Client: The target is a RusA family crossover junction endodeoxyribonuclease: MEISFSIDGKPFGKERPRPNRTGHGVYTPERTKMYEYKVAQSASLAFFDEPLDSDIRVCISAYFGVAKSDSKRKKQAKISGEIRPARTPDADNIAKAVLDGMNGVVYKDDKQVIELKVTKQYAEKPRVDVTIEEI

The starting minibinder is: MLSREERRERRREKKIAELRKIKRALFEIFEAVEASDLPDSVKVKLFEKIHEAIAAANEEAIKA

Predicted starting complex, target first:
């Protein structure tokens, strides 16, 4: 089985908790929880079965928007892939947010994810495209 | 003439199609909440309720 869906909007990254900074231990910020719900809702439009309990391959393509202030040449270089988004959020943080958002929706637990590919690139429409495949 | 099995499958497909429409409507509500000027804390609470509603629809689709 193979499922694909898109999460509209800018890529989001789930950062590691910083217990020493808060003095109260670890918690999930409201923005992170909001994004995880967005992932879950987007996946639910494409997925109509019980969460999968098999081995899973995930491909995540994060598309960063192109700034209106960029020159025409720079915009073209970004869209063509000559210029790539060497910026935050980091690829591993993007993956964490997406994988956590799919928990209990697409699969039971993200430990089922055996293969993971994450790419960052520019596009006119910022979004995150996700493909899930049973191995 | 449709067999008993074929009639059962058509009823199942109809139920799933209705649940799909409901999930789409719930996602539209999610998009409206996301686009609003409501505080993040209120948005999270509303998203939680929408998530619960979609989960209920998924459970009914699985039974079909």
């Amino acid at each position: 089985m193979e499922i694909s869906f898109s999460i509209d909007g800018k890529p989001f990254g789930k950062e590691r908790p910083r217990p020493n900074r808060t003095g109260h231990g670890v918690y999930t910020p409201e923005r992170t929880k909001m994004y995880e719900y967005k992932v879950a809702q987007s996946a639910s439009l494409a997925f109509f079965d019980e969460p999968l309990d098999s081995d899973i391959r995930v491909c995540i393509s994060a598309y960063f928007g192109v700034a209106k202030s960029d020159s025409k040449r720079k915009k073209q270089a970004k869209i063509s892939g000559e210029i790539r988004p060497a910026r935050t959020p980091d690829a591993d943080n993007i993956a964490k947010a997406v994988l956590d958002g799919m928990n209990g929706v697409v699969y039971k637990d993200d430990k089922q994810v055996i293969e993971l590919k994450v790419t960052k690139q520019y596009a006119e429409k910022p979004r995150v495209d996700v493909t899930i495949e049973e191995i | 003439m449709l067999s008993r099995e074929e009639r059962r499958e058509r009823r199942r497909e109809k139920k799933i199609a209705e649940l799909r429409k409901i999930k789409r409507a719930l996602f539209e509500i999610f998009e409206a909440v996301e686009a609003s000027d409501l505080p993040d804390s209120v948005k999270v609470k509303l998203f939680e309720k929408i998530h619960e509603a979609i989960a209920a629809a998924n459970e009914e689709a699985i039974k079909a």

Consultant: All structures and outcomes here are computed and would need confirming by experiment.

Client: What happens with lysine in place of the binder's Glu48?

Consultant: Predicted binding is essentially unchanged, so the starting design remains the incumbent. Either side chain on helix 2 rests against target Tyr37, which suggests that charge matters little here.

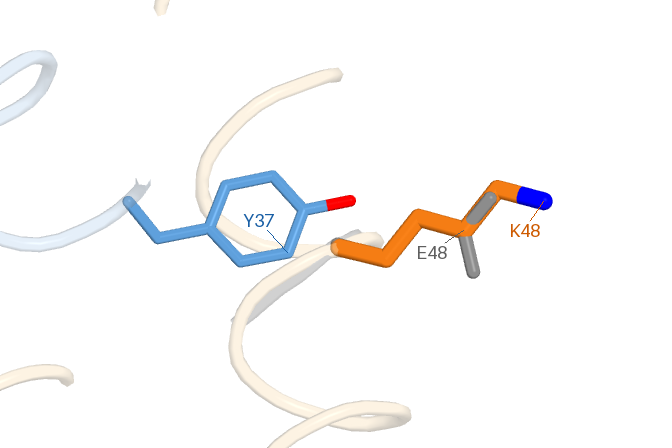
Lysine in place of Glu48 beside target Tyr37, with the old side chain gray, the new one orange and the target blue. Here and below, any dashes link polar atoms that lie close in one sampled model; the text follows the consensus of the predictions, so the two can differ.

Client: And alanine in place of Glu59?

Consultant: This variant ranks better and becomes the incumbent. Neither residue at this helix 2 position keeps contact with the target. Binder Leu19 now meets target Phe48, but no direct contact explains the gain.

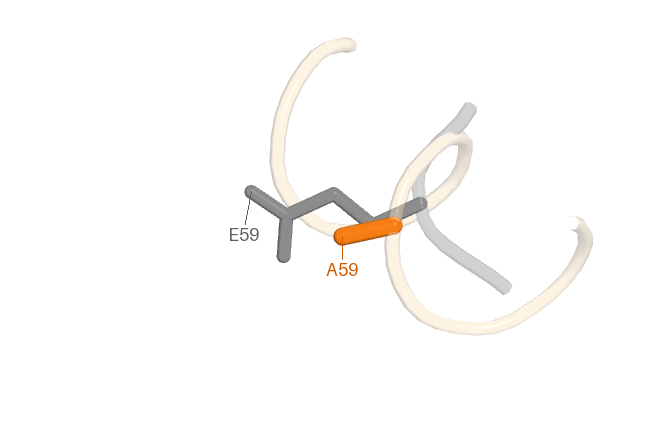
Alanine in place of Glu59, with no target residue near enough to show.

Client: What about tyrosine in place of Arg20, phenylalanine in place of Lys23, glutamine in place of Phe27 and aspartate in place of Val44?

Consultant: Predicted binding is greatly reduced. In the incumbent, Arg20 lies against target Phe48, Lys23 hydrogen-bonds to the target backbone at Ser44 and Phe47, Phe27 covers target Gln41 and Leu45, and Val44 meets target Glu30, Lys33 and Met34. The variant cannot be placed reliably. Losing the lysine's amine and making hydrophobic positions polar could both hurt, but no edit is isolated.

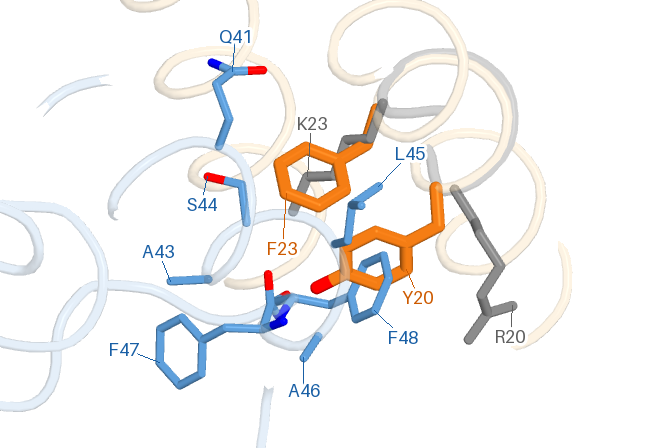
Phenylalanine in place of Lys23 and tyrosine in place of Arg20, overlaid on the incumbent's pose near target Ser44, Phe47 and Phe48.

Client: Asparagine in place of His51?

Consultant: It ranks worse. Both residues touch target Tyr37 from helix 2, though a small amide may cover that ring less well than histidine does. Binder Arg12 also loses its salt bridge to target Asp49.

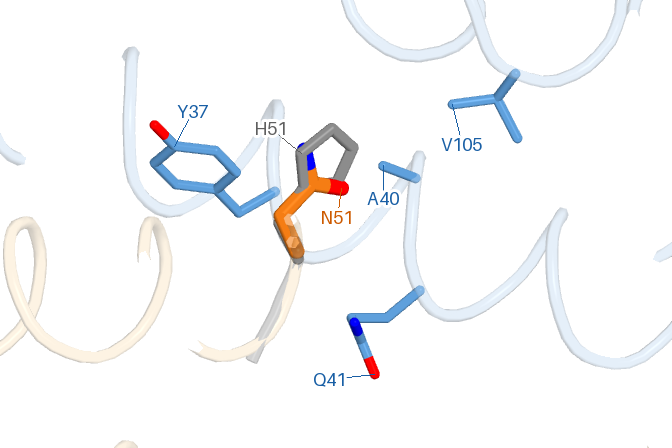
Asparagine in place of His51, near target Tyr37 and Gln41.

Client: How about valine in place of Arg20, glutamine in place of Lys43, arginine in place of Glu48 and alanine in place of Ile62?

Consultant: The modelled interface deteriorates sharply. The first three positions keep their respective target partners, Phe48, Met34 and Tyr37, while position 62 keeps target Glu50 but loses Asp49. Binder Ile54 gains target Gln41, but the Arg12 salt bridge goes, and binder Ile16 and Leu19 leave target Phe48. Together the edits may loosen the hold on that target loop.

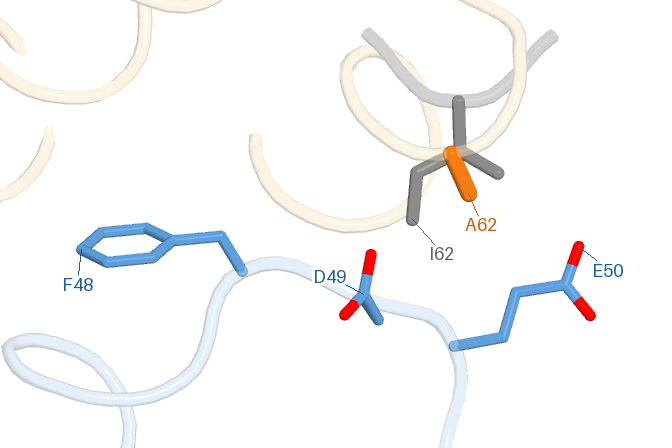
Alanine in place of Ile62, near target Phe48, Asp49 and Glu50.

Client: What does lysine in place of Glu48 do now that the binder carries Ala59?

Consultant: It ranks about level with the incumbent and is not kept. Contact with target Tyr37 again survives the charge reversal.

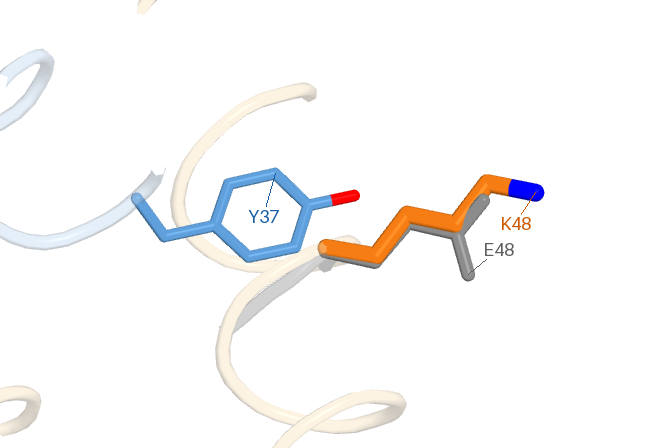
Lysine in place of Glu48, next to target Tyr37.

Client: Tyrosine in place of Lys23?

Consultant: That is predicted to weaken binding greatly. From helix 1, lysine lies against target Ser44 and Phe48 and hydrogen-bonds to the backbone of Ser44 and Phe47. Tyrosine keeps only the Phe48 contact, and binder Leu19 loses its own. A flexible chain tipped with an amine probably reaches backbone carbonyls that a rigid ring cannot.

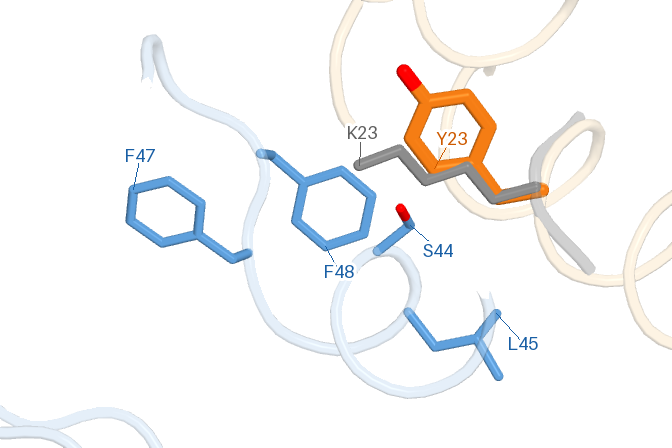
Tyrosine in place of Lys23, near target Ser44, Phe47 and Phe48.

Client: Valine in place of Ile62?

Consultant: Predicted binding holds steady, and the incumbent stays. Near the end of helix 2, isoleucine touches target Asp49 and Glu50, whereas the shorter valine reaches only Glu50. That Asp49 contact seems dispensable.

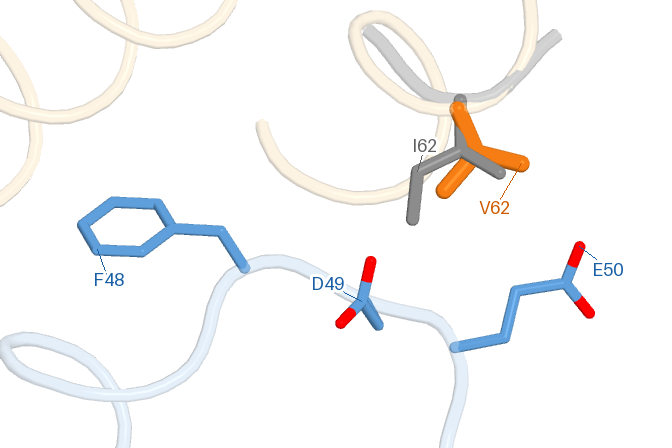
Valine in place of Ile62, beside target Asp49 and Glu50.

Client: Methionine in place of Val44?

Consultant: This variant is predicted to bind worse. Valine on helix 2 nestles among target Glu30, Lys33 and Met34. Methionine trades Glu30 for Tyr37, and binder Asp40 also loses touch with Glu30. The longer chain may fit this spot poorly.

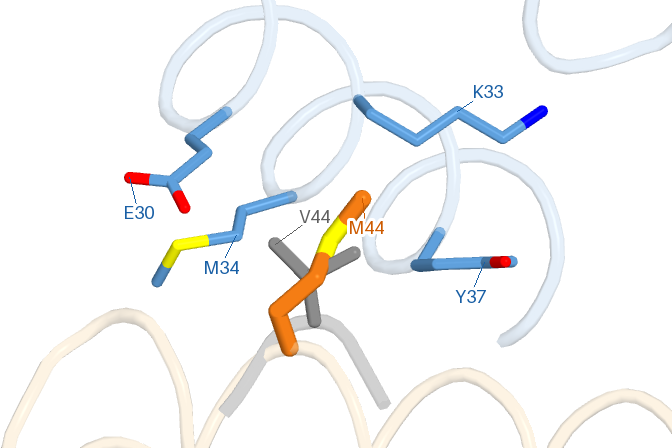
Methionine in place of Val44, among target Glu30, Lys33, Met34 and Tyr37.

Client: And methionine in place of Glu48?

Consultant: The ranking hardly moves, so the edit is dropped. Methionine also leans on target Tyr37, which apparently accepts acidic, basic or neutral chains of some length.

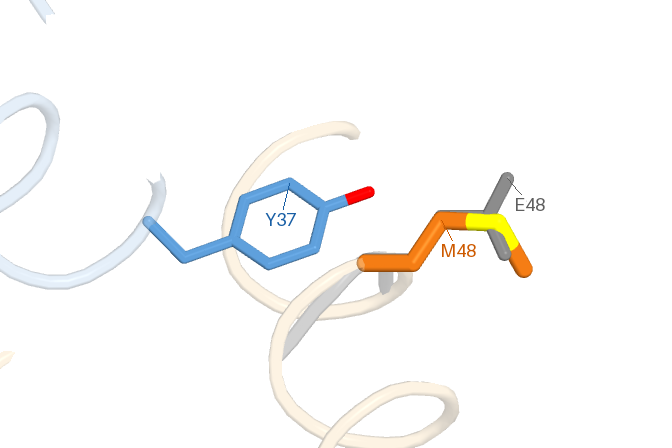
Methionine in place of Glu48, beside target Tyr37.

Client: Glycine in place of Val44?

Consultant: It ranks far worse. Valine's packing gives way to faint contact with target Glu30, Met34 and Tyr37. Binder Ile54 gains target Gln41, but binder Arg12 loses target Asp49, and binder Ile16 and Leu19 lose target Phe48. Glycine probably leaves a gap and may destabilize the helix.

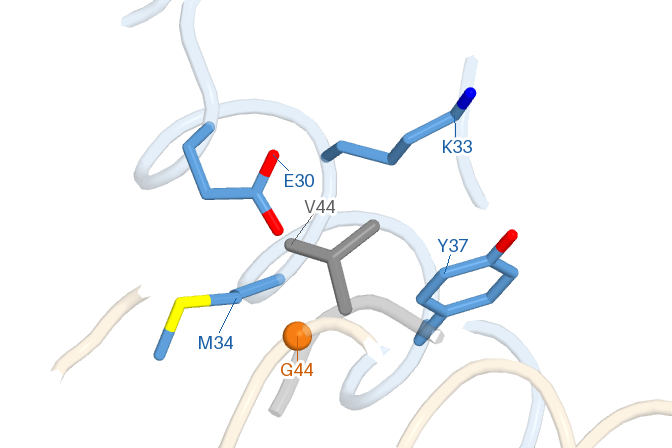
Glycine in place of Val44, near target Glu30, Lys33, Met34 and Tyr37.

Client: What about isoleucine in place of Val33, lysine in place of Glu48, serine in place of Ile54 and alanine in place of Lys63?

Consultant: The modelled interface improves, and all four edits enter the incumbent. Where Ile54 only grazes target Gln41 and Ser44, serine hydrogen-bonds to Ser44. Binder Ile50 now meets target Gln41, and binder Asn58 hydrogen-bonds to the backbone of target Asp49. Binder positions 33 and 63 have no lasting contact before or after, and Lys48 stays on target Tyr37. A small polar residue may let helix 2 settle closer, but serine cannot be credited alone.

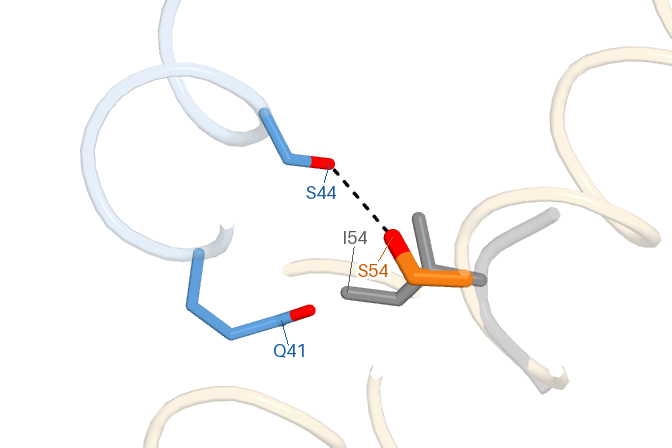
Serine in place of Ile54, near target Gln41 and Ser44.

Client: Methionine in place of Arg24?

Consultant: Predicted binding is about the same, so arginine stays. Methionine on helix 1 sits against target Leu45, which arginine only brushes, yet the added hydrophobic contact brings no evident benefit.

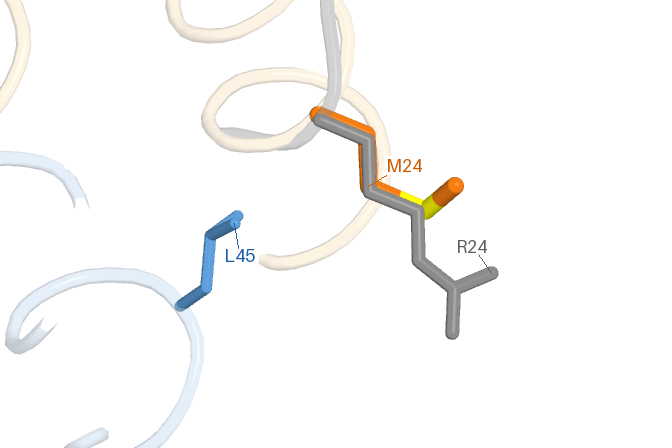
Methionine in place of Arg24, beside target Leu45.

Client: Histidine in place of Lys23, isoleucine in place of Phe27, aspartate in place of Lys43 and tryptophan in place of the binder's Phe47?

Consultant: Together they are predicted to weaken binding severely. Histidine touches target Ser44 and Leu45 but lacks lysine's backbone hydrogen bonds and Phe48 contact. The other edited positions keep their partners. Binder Ala61 replaces Leu19 on target Phe48, binder Asp40 shifts its packing from target Met34 to Arg31, and binder Glu34 no longer lies against target Lys38. The missing hydrogen bonds are a plausible cause, though the other edits may contribute.

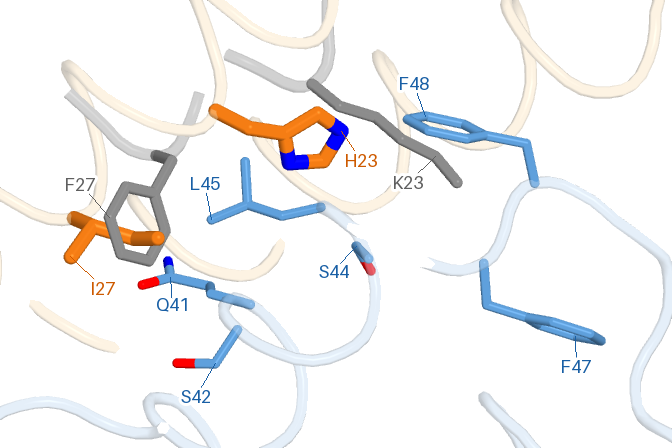
Histidine in place of Lys23 and isoleucine in place of Phe27, near target Gln41, Ser44 and Leu45.

Client: Alanine in place of Leu19, valine in place of Leu26, and tyrosine in place of both Phe30 and Phe47 on the binder?

Consultant: Predicted binding is reduced. Position 19 still touches target Phe48, 26 still skims target Gln41, and 47 keeps target Met34 and Tyr37. Position 30 retains target Lys38 and Gln41 but loses Tyr37. Binder Glu34 loses its packing against Lys38, although binder Ser54 gains a hydrogen bond to Gln41. The added hydroxyls may disturb the aromatic cluster, but the edits' effects cannot be separated.

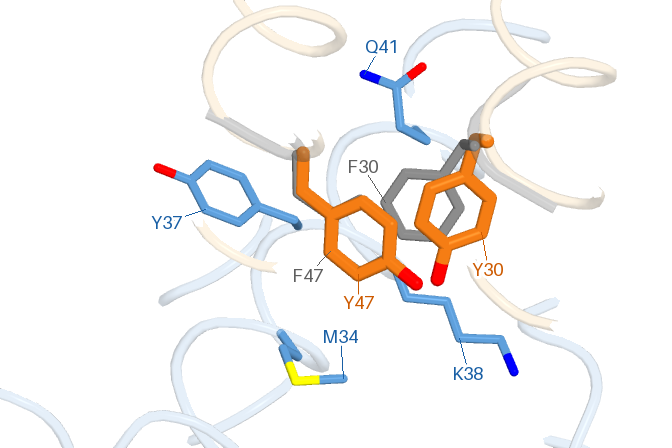
Tyrosine in place of Phe30 and Phe47, near target Met34, Tyr37, Lys38 and Gln41.

Client: Isoleucine in place of Lys23, threonine in place of Arg24, tyrosine in place of Asp40 and leucine in place of Ser54?

Consultant: This variant is predicted to bind far worse. Plain packing replaces Lys23's backbone hydrogen bonds, Asp40's salt bridge to target Arg31 and Ser54's hydrogen bond to target Ser44. Threonine, like arginine, scarcely reaches target Leu45. Target Phe48 exchanges binder Ile16 and Arg20 for Ala57, Asn58 and Ala61, and binder Ile50 leaves target Gln41. Packing seemingly cannot make up for those combined polar losses.

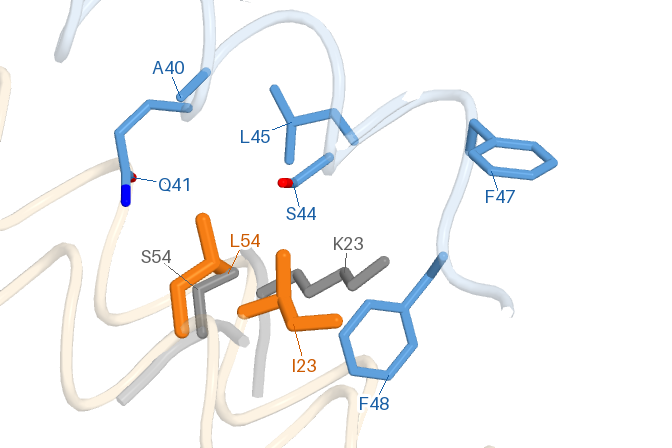
Isoleucine in place of Lys23 and leucine in place of Ser54, near target Gln41, Ser44 and Phe48.

Client: Which design is best overall?

Consultant: The incumbent carrying Ile33, Lys48, Ser54, Ala59 and Ala63, which ranks far better than the start and has a confidently predicted interface: MLSREERRERRREKKIAELRKIKRALFEIFEAIEASDLPDSVKVKLFKKIHEASAAANAEAIAA

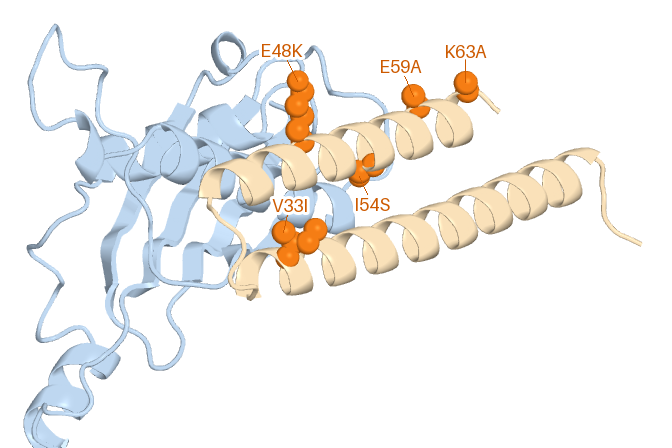
The whole complex, with the target pale blue, the binder pale orange and side chains that differ from the start as orange spheres.

Client: So what does this target want from a binder?

Consultant: The predictions favor lysine at binder position 23, bonding to the target backbone at Ser44 and Phe47, and a compact hydrophobic side chain at 44, where valine beats methionine and glycine. At 51, histidine is preferred to asparagine against target Tyr37. Single edits support all three.

With less direct evidence, they favor binder Ile16, Leu19 and Arg20 around target Phe48, and phenylalanines at 27, 30 and 47 along the target helix from Met34 to Leu45. Binder Glu34 and Asp40 supply acidic partners for target Lys38 and Arg31, while binder Ser54 and Asn58 add hydrogen bonds. Alanine at 59 helps without steady contact, and positions 24, 48 and 62 tolerate the single edits tried.

The predictions argue against replacing Lys23, lengthening or removing the side chain at 44, and trading several polar interactions for hydrophobic bulk.